# Nanobody substitutions against a phage holin

The target was a phage holin from Thermodesulfobacteriota, or possibly one domain of it.

Target sequence: MNALKLMLSSMWGFVKPFARQFLTKAGPVLAKAAMEAVTVTATMHGSASHEKRDKAYDLIIDDLKQQGVAMGTDVSTSMVNAAIEVAVQNLKDK

Starting nanobody (numbered sequentially along the chain, as is the target): QVQLVESGGGSVQAGGSLRLSCAASGNTFSTNAYGWFRQAPGKEREGVAALSSSGIIAYYADSVKGRFTVSLDNAKNTVYLQMNSLKPEDTALYYCAAYAGSLDYDGKNGNKADYWGQGTQVTVSA

Computed backbone of the complex, before any changes:
């Protein structure tokens, strides 16, 4: 086994605990932000369903930034949109 | 189930500040969001701000964005509305509201709040 492969193996051990902290932090932060943003935007009057979703998205992104969660690195657009739809369904099922 | 009592209203000159308080009591654990509304004479009641029950996420009407700040003190179960750079057009009766039930997200009409306070008057003179 050459030195490069040994170095990459060693780096994974160092990075692994750090990656878990990001995933643990980002997931709960996103879920909470989505639930709260959907709840608040549900109070909007006269807005179409997609306008409320667009506003919820903006509120989530602002909260993620304040919490130190980076878009593209920690959370994707697809993850945020999925969280919104789960939160919308949870609001209806209450 | 939830009682809301507003305070902090009064008269102030344009450019001034006021802080409204809304003390919530009763079964507040079921509350999803709080809202501030206002109604001026001859106008329909309008939403001013809304805040998630954790106090983390807020929504503001465009007419007050950047001037008003809504917040929550969880220890006191009290919602605040800090109103800065007040204008005569902010003159209104201000109401605190709470949302506790199921919310319809896909309809075009806004959800009605489940609980309301009696309101507190804010008067801004030129």
């Amino acid at each position: 086994m050459n030195a490069l492969k040994l170095m990459l193996s060693s780096m994974w051990g160092f990075v692994k605990p750090f990656a878990r902290q990001f995933l643990t932090k980002a997931g709960p932060v996103l879920a909470k932000a989505a639930m709260e943003a959907v709840t608040v935007t549900a109070t909007m009057h006269g807005s179409a369903s997609h306008e409320k979703r667009d506003k919820a998205y903006d509120l989530i992104i602002d909260d993620l930034k304040q919490q130190g969660v980076a878009m593209g690195t920690d959370v994707s657009t697809s993850m945020v949109n999925a969280a919104i739809e789960v939160a919308v369904q949870n609001l209806k099922d209450k | 189930q939830v009682q809301l009592v507003e305070s902090g209203g009064g008269s102030v000159q344009a450019g001034g500040s006021l802080r409204l308080s809304c003390a919530a009591s009763g079964n507040t654990f079921s509350t999803n969001a709080y809202g501030w509304f206002r109604q001026a004479p001859g106008k329909e009641r309008e939403g001013v701000a809304a805040l998630s029950s954790s106090g983390i996420i807020a929504y503001y009407a465009d007419s007050v964005k950047g001037r008003f700040t809504v917040s929550l003190d969880n220890a006191k179960n009290t919602v605040y509305l800090q109103m800065n750079s007040l204008k005569p057009e902010d003159t209104a009766l201000y109401y605190c509201a709470a949302y506790a039930g199921s919310l319809d997200y896909d309809g075009k009409n806004g959800n009605k709040a489940d609980y309301w306070g009696q309101g507190t008057q804010v008067t801004v003179s030129a």

The structures were modeled, so every effect on binding described here is a prediction and not a measurement.

## Ser102→Gly

The first candidate, Ser102→Gly in CDR3, gave a large predicted loss against the starting design. The serine had hydrogen-bonded to the backbone of target Lys94, and without it the complex could not be modeled with confidence. Glycine lacks the hydroxyl and makes a loop more flexible, and either effect may have mattered. The starting sequence remained the working design.

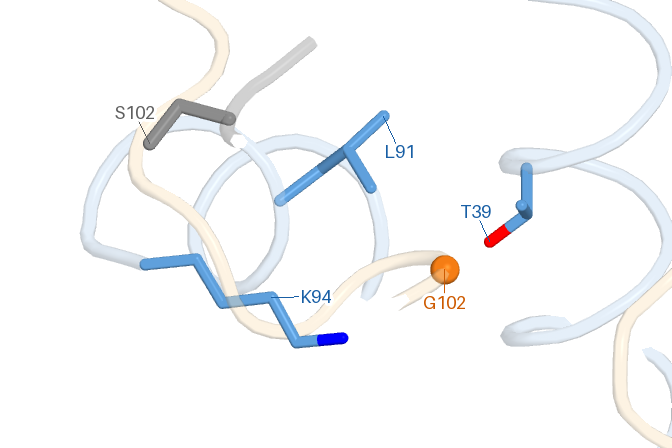
Ser102→Gly overlaid on the earlier pose near target Thr39, Leu91 and Lys94, with the old side chain in gray, the new one in orange and target residues in blue. Dashes in these pictures mark polar contacts in a single prediction; the text goes by what most predictions agree on, which may be fewer bonds.

## Ile57→Tyr + Tyr105→Gln + Lys108→Ser

Combining Ile57→Tyr + Tyr105→Gln + Lys108→Ser led to a large predicted loss, with no reliable pose. In CDR2, Ile57 had rested against target Ala33, Glu36, Ala37, Leu59 and Asp63. In CDR3, Tyr105 had packed among target Val38, Thr41, Ala42, Lys52, Arg53 and Val88, with hydrogen bonds to Thr41 and Lys52, while Lys108 had bonded backbone to backbone with target Gly46. Crowding at 57 and removal of the ring at 105 were both plausible causes. The candidate was dropped.

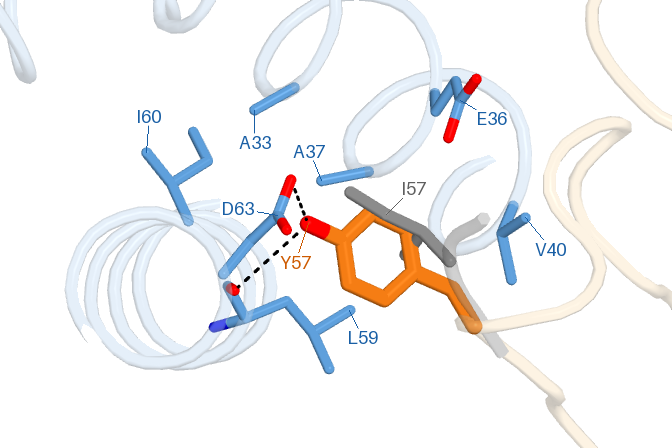
Ile57→Tyr beside target Ala33, Glu36, Ala37, Val40, Leu59, Ile60 and Asp63.

## Ala33→Val + Gly107→Ser

Ala33→Val + Gly107→Ser produced a predicted gain and became the working design. The CDR1 alanine had only grazed target Thr39, whereas valine packed against Thr39, Val40 and Thr43, whose methyl groups suit a small hydrophobic partner. In CDR3, Ser107 kept the glycine's backbone hydrogen bond to target Lys52. Binder Tyr105 added a bond to the backbone of target Arg53, and binder Ile57 lost contact with target Ala33. Better filling at 33 was the likeliest explanation, though neither substitution was tested alone.

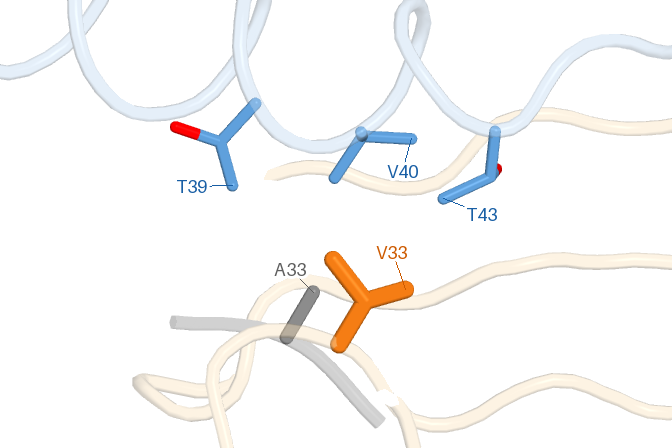
Ala33→Val with target Thr39, Val40 and Thr43.

## Tyr99→Met

A predicted loss followed Tyr99→Met in CDR3, so tyrosine stayed. Both side chains packed against target Thr43, and the differences lay farther along the loop. Binder Ser102 gained packing with target Lys94, and binder Leu103 gained a backbone bond with target Leu91 but left Ala42. Binder Tyr105 lost its bond to target Arg53. A rigid aromatic ring may have supported the loop better than flexible methionine.

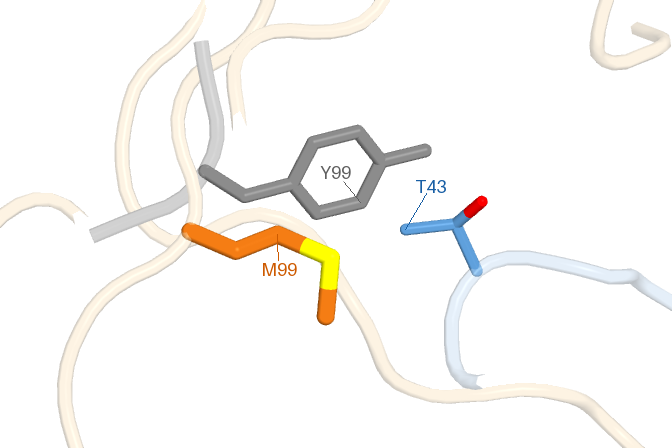
Tyr99→Met next to target Thr43.

## Asp104→Leu + Tyr105→Asn + Asn109→Lys

The CDR3 candidate Asp104→Leu + Tyr105→Asn + Asn109→Lys showed a large predicted loss and was set aside. No dependable complex emerged. Asp104 had only brushed target Ala42 and Lys52, and Asn109 had been just as loosely in touch with target His45. Tyr105 had packed extensively, which a short, polar asparagine would struggle to reproduce, but its share of the loss could not be separated from the others.

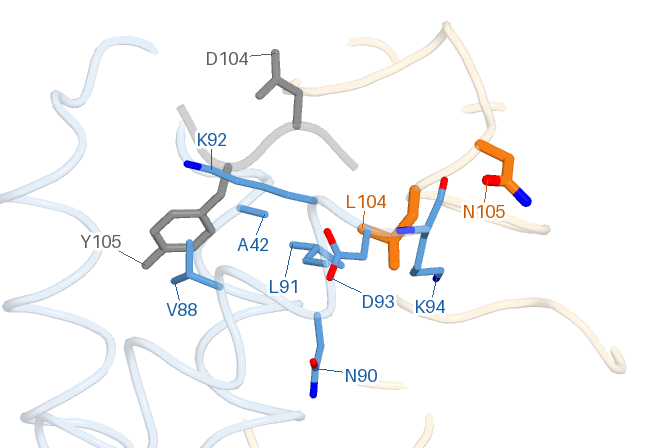
Tyr105→Asn and Asp104→Leu superimposed on the earlier pose, with target Ala42, Val88 and Asn90 through Lys94.

## Asp104→Gly

On its own, Asp104→Gly caused a large predicted loss, and the aspartate was kept. The model no longer placed the binder confidently. The aspartate's faint contacts with target Ala42 and Lys52 did not explain this. It may have helped shape CDR3 between Leu103 and Tyr105, or supplied useful negative charge near a basic part of the target.

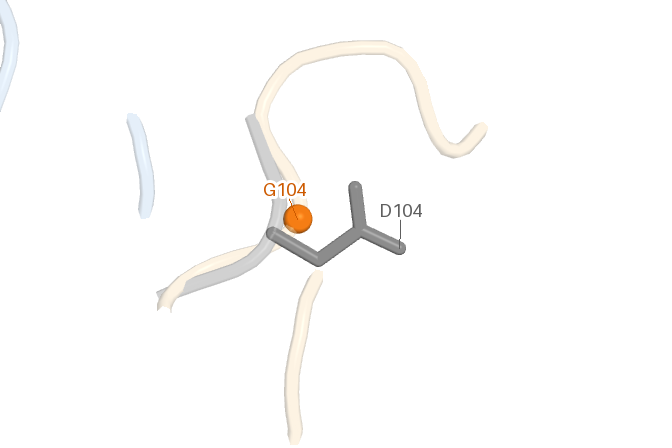
Asp104→Gly, with no target residue near enough to be drawn.

## Tyr105→Leu + Lys108→Tyr

With Tyr105→Leu + Lys108→Tyr, the result was a large predicted loss and an uncertain pose. Leucine is hydrophobic but offers neither the flat ring nor the hydroxyl that Tyr105 had brought to the site around target Thr41 and Lys52. Binder Lys108 had bonded to target Gly46 through its backbone, which tyrosine could in principle also do. That made 105 the stronger suspect without settling the matter. Neither substitution was retained.

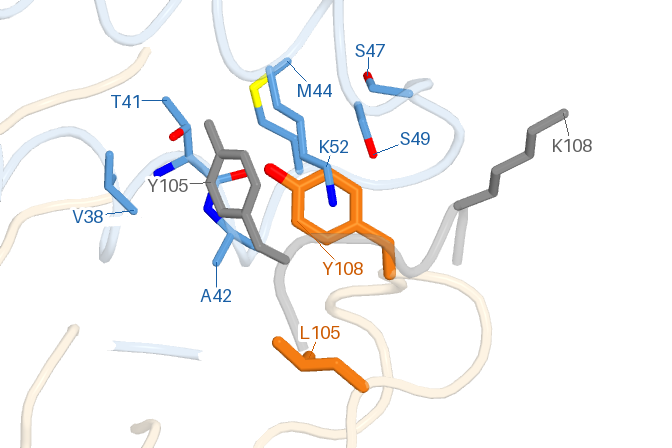
Tyr105→Leu and Lys108→Tyr placed on the earlier pose, with target Val38, Thr41, Ala42, Met44, Ser47, Ser49 and Lys52.

## Val33→Met

Val33→Met came out as a predicted loss, leaving valine in place. Valine had fitted against target Thr39, Val40 and Thr43, while the methionine candidate had no trustworthy pose. The space beside this helix probably accommodated a compact side chain more easily than a long one.

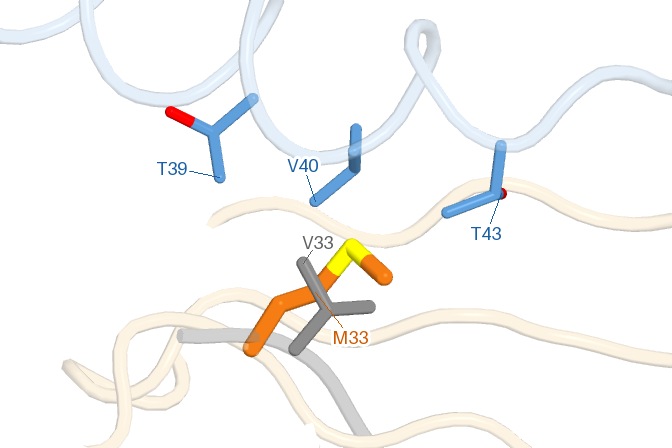
Val33→Met near target Thr39, Val40 and Thr43.

## Asn32→Lys + Tyr99→Trp + Ser107→Gln

Together, Asn32→Lys + Tyr99→Trp + Ser107→Gln brought a predicted gain, and all were carried into the working design. In CDR1, Asn32 had by then been only lightly touching target Thr39 and Lys94, and lysine kept just the slight contact with Thr39. Trp99 packed against target Thr43 as tyrosine had, and Gln107 preserved the backbone bond to target Lys52. These nearly unchanged contacts did not account for the gain, and no single substitution could be credited.

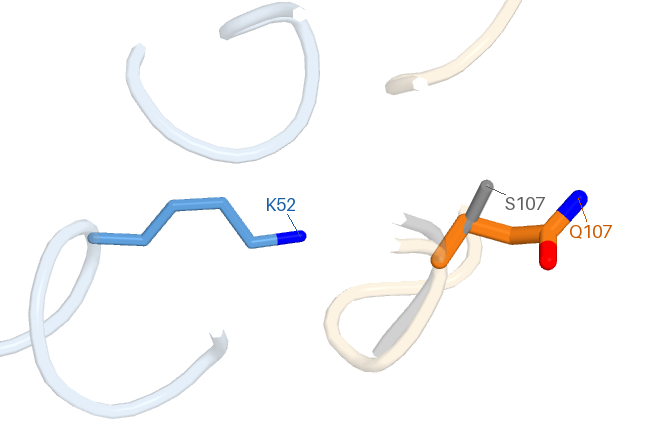
Ser107→Gln beside target Lys52.

## Ile56→Arg

Ile56→Arg in CDR2 yielded a predicted gain and was adopted. Isoleucine had packed against target Lys32. Arginine kept that contact, extended to target Asp63 and Gln67, and formed a salt bridge with Asp63. Reaching the acidic residue apparently outweighed the cost of bringing a positive charge near Lys32. Next door, binder Ile57 regained contact with target Ala33 and lost it with Val40.

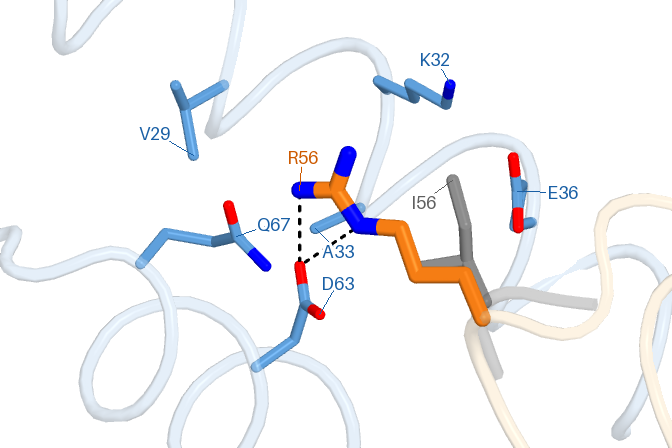
Ile56→Arg among target Val29, Lys32, Ala33, Glu36, Asp63 and Gln67.

## Ser52→Arg + Gln107→Tyr + Asn109→Tyr

A large predicted loss ruled out Ser52→Arg + Gln107→Tyr + Asn109→Tyr, for which no convincing pose was found. Ser52 in CDR2 had packed against target Glu36 and hydrogen-bonded to it. Arginine complements glutamate in charge but may have been too long for such a close contact. Gln107 and Asn109 had made backbone bonds to target Lys52 and His45, respectively, and Asn109 had also packed against His45. Added bulk at any of these positions could have contributed.

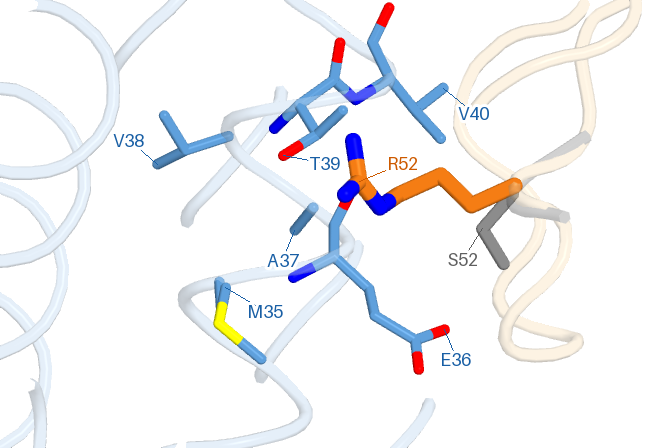
Ser52→Arg overlaid on the earlier pose, with target Met35 through Val40.

## Val33→Ser + Asp104→Trp + Tyr105→Val

Val33→Ser + Asp104→Trp + Tyr105→Val registered a predicted loss and was not kept. The binder shifted on the target. Ser33 exchanged valine's packing for a hydrogen bond to target Thr43, and Trp104 packed against target Ala42, Leu91 and Lys92, where aspartate had made little contact. Val105 merely skimmed target Leu91 and Lys94, giving up the tyrosine's packing and hydrogen bonds.

In the new pose, binder Ala50 met target Val40, Thr43 and Met44, but binder Arg56 lost its packing with target Lys32, Asp63 and Gln67. The new contacts seemingly did not compensate for those surrendered.

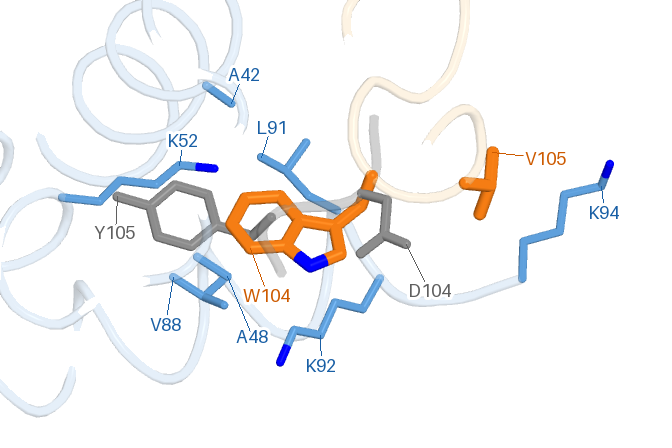
Tyr105→Val and Asp104→Trp, with the old binder laid onto the new pose near target Ala42, Ala48, Lys52, Val88, Leu91, Lys92 and Lys94.

## Arg56→Gln + Leu103→Ala + Asn109→Thr

The candidate carrying Arg56→Gln + Leu103→Ala + Asn109→Thr was a predicted loss, so the working design stood. Gln56 hydrogen-bonded to target Lys32 and Asp63 but could not form the salt bridge and no longer packed against Lys32 or Gln67. Ala103 still touched target Leu91 but lacked leucine's contact with Ala42. Thr109 kept the backbone bond to target His45 without packing against it. Each substitution gave something up, and small packing gains at binder Lys32, Ile57 and Ser102 appeared insufficient to offset this.

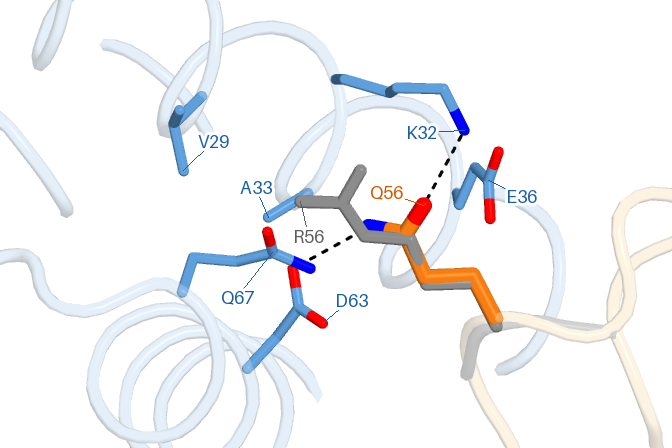
Arg56→Gln with target Val29, Lys32, Ala33, Glu36, Asp63 and Gln67.

## Gly110→Asp

Gly110→Asp in CDR3 left predicted binding essentially unchanged and was not adopted. Glycine had made glancing contacts with target Ala42, Met44, His45 and Gly46, and aspartate formed a hydrogen bond to His45. Meanwhile, binder Lys108 lost its backbone bonds with target Gly46 and Ser47, and binder Asn109 lost its bond to His45. The exchange seemed to be roughly even.

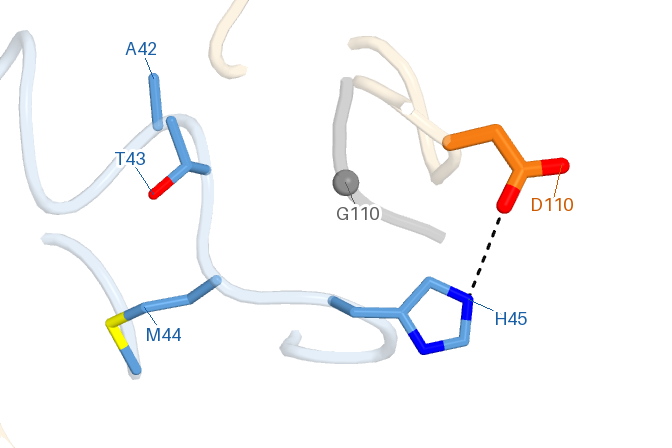
Gly110→Asp alongside target Ala42, Thr43, Met44 and His45.

## Gln107→Tyr

Tested alone, Gln107→Tyr made no appreciable predicted difference, and glutamine stayed. The bond to target Lys52 came from the backbone and persisted, as it had with glycine and serine. This suggested that the earlier loss with Ser52→Arg + Gln107→Tyr + Asn109→Tyr owed more to position 52 or 109.

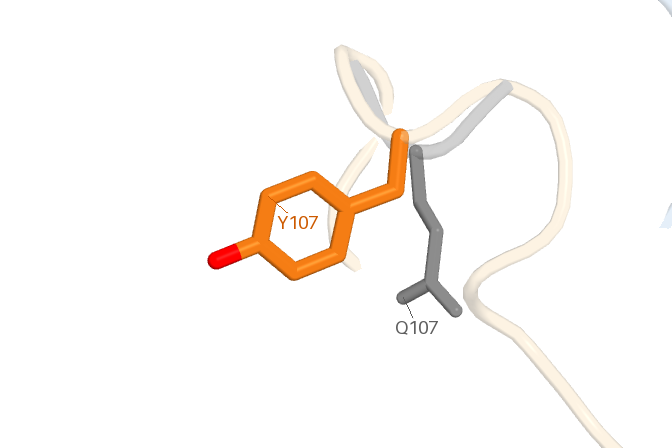
Gln107→Tyr, with no target residue within drawing range.

## Trp99→Phe

Predicted binding held steady with Trp99→Phe, and the working design kept tryptophan. Phenylalanine packed against target Thr43 in the same way. Given the earlier loss with methionine, an aromatic ring seemed to matter more than its exact size.

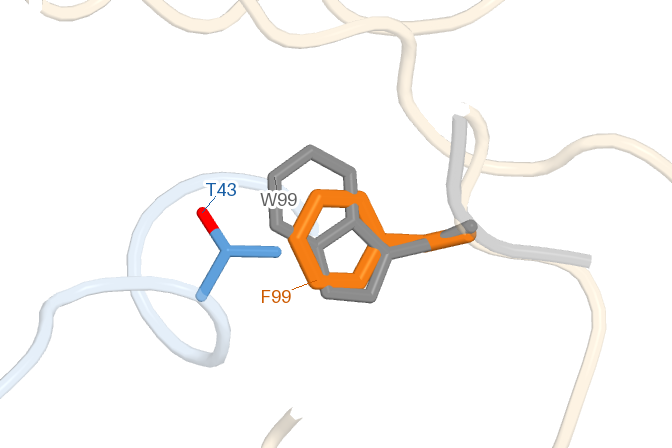
Trp99→Phe next to target Thr43.

## Ile57→Val + Tyr59→Gly + Leu103→Ala

Ile57→Val + Tyr59→Gly + Leu103→Ala resulted in a large predicted loss and was discarded. The binder's placement became unreliable. Ile57 had covered the target patch around Ala37 and Leu59, binder Tyr59 in CDR2 had lain against target Met44 and Lys55, and Leu103 had contacted target Ala42 and Leu91. Every substitution removed nonpolar surface. An earlier candidate with Ala103 had retained a pose, which pointed tentatively to the CDR2 changes.

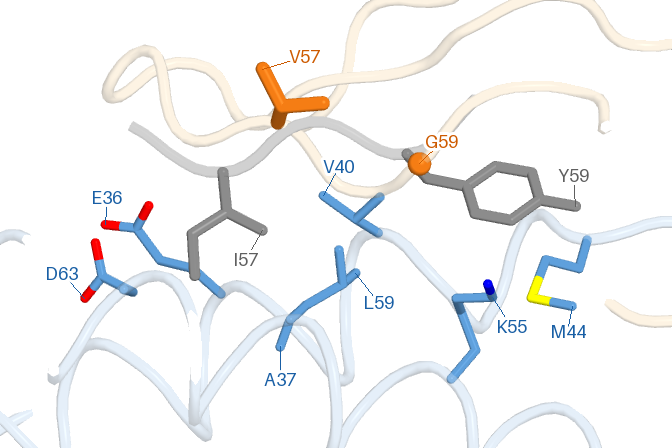
Ile57→Val and Tyr59→Gly superimposed on the earlier pose, with target Glu36, Ala37, Val40, Met44, Lys55, Leu59 and Asp63.

## Asn109→Asp

Asn109→Asp was neutral in the prediction, and asparagine was retained. Aspartate kept the backbone hydrogen bond to target His45 but no longer packed against it. Neither that packing nor the added charge appeared to matter much.

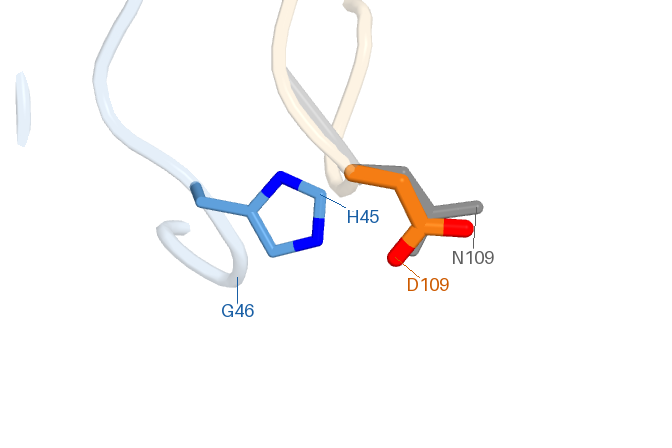
Asn109→Asp near target His45 and Gly46.

## The resulting design and what the target favors

The best design was the working design established by Ile56→Arg. It carried Asn32→Lys + Ala33→Val + Ile56→Arg + Tyr99→Trp + Gly107→Gln and showed a large predicted gain over the start, with moderate confidence in the modeled interface.

Final sequence: QVQLVESGGGSVQAGGSLRLSCAASGNTFSTKVYGWFRQAPGKEREGVAALSSSGRIAYYADSVKGRFTVSLDNAKNTVYLQMNSLKPEDTALYYCAAWAGSLDYDQKNGNKADYWGQGTQVTVSA

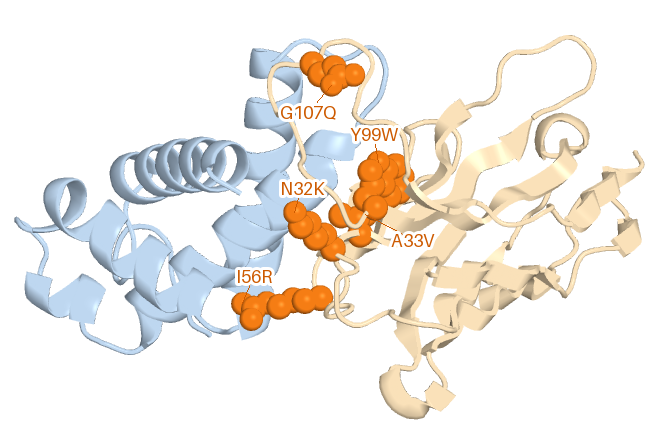
The whole final complex, with the target in pale blue, the binder in pale orange and side chains that differ from the start as orange spheres.

In CDR3, the predictions favored keeping Tyr105, whose ring and hydrogen bonds engaged the target around Thr41, Lys52 and Arg53. Every candidate replacing it was a predicted loss, though all carried other substitutions too. Around it, binder Ser102 bonded to target Lys94, binder Leu103 packed against target Ala42 and Leu91, and binder Asp106 bonded to target Ser49 and formed a salt bridge with Lys92. Positions 107 and 109 bonded through their backbones and tolerated the single substitutions tried.

Against the target's Thr39–Thr43 stretch, the models preferred a compact hydrophobic residue at binder position 33 and an aromatic ring at 99. In CDR2, they favored a long, positive side chain at 56 to reach target Asp63. They also supported, less directly, keeping the small hydroxyls of Ser52 and Ser54 beside target Glu36 and the packing of Ile57 and Tyr59.

The clearest things to avoid, according to the predictions, were glycine at binder positions 102 or 104, methionine at 33 or 99, and combinations that stripped packing from 57, 59 or 105.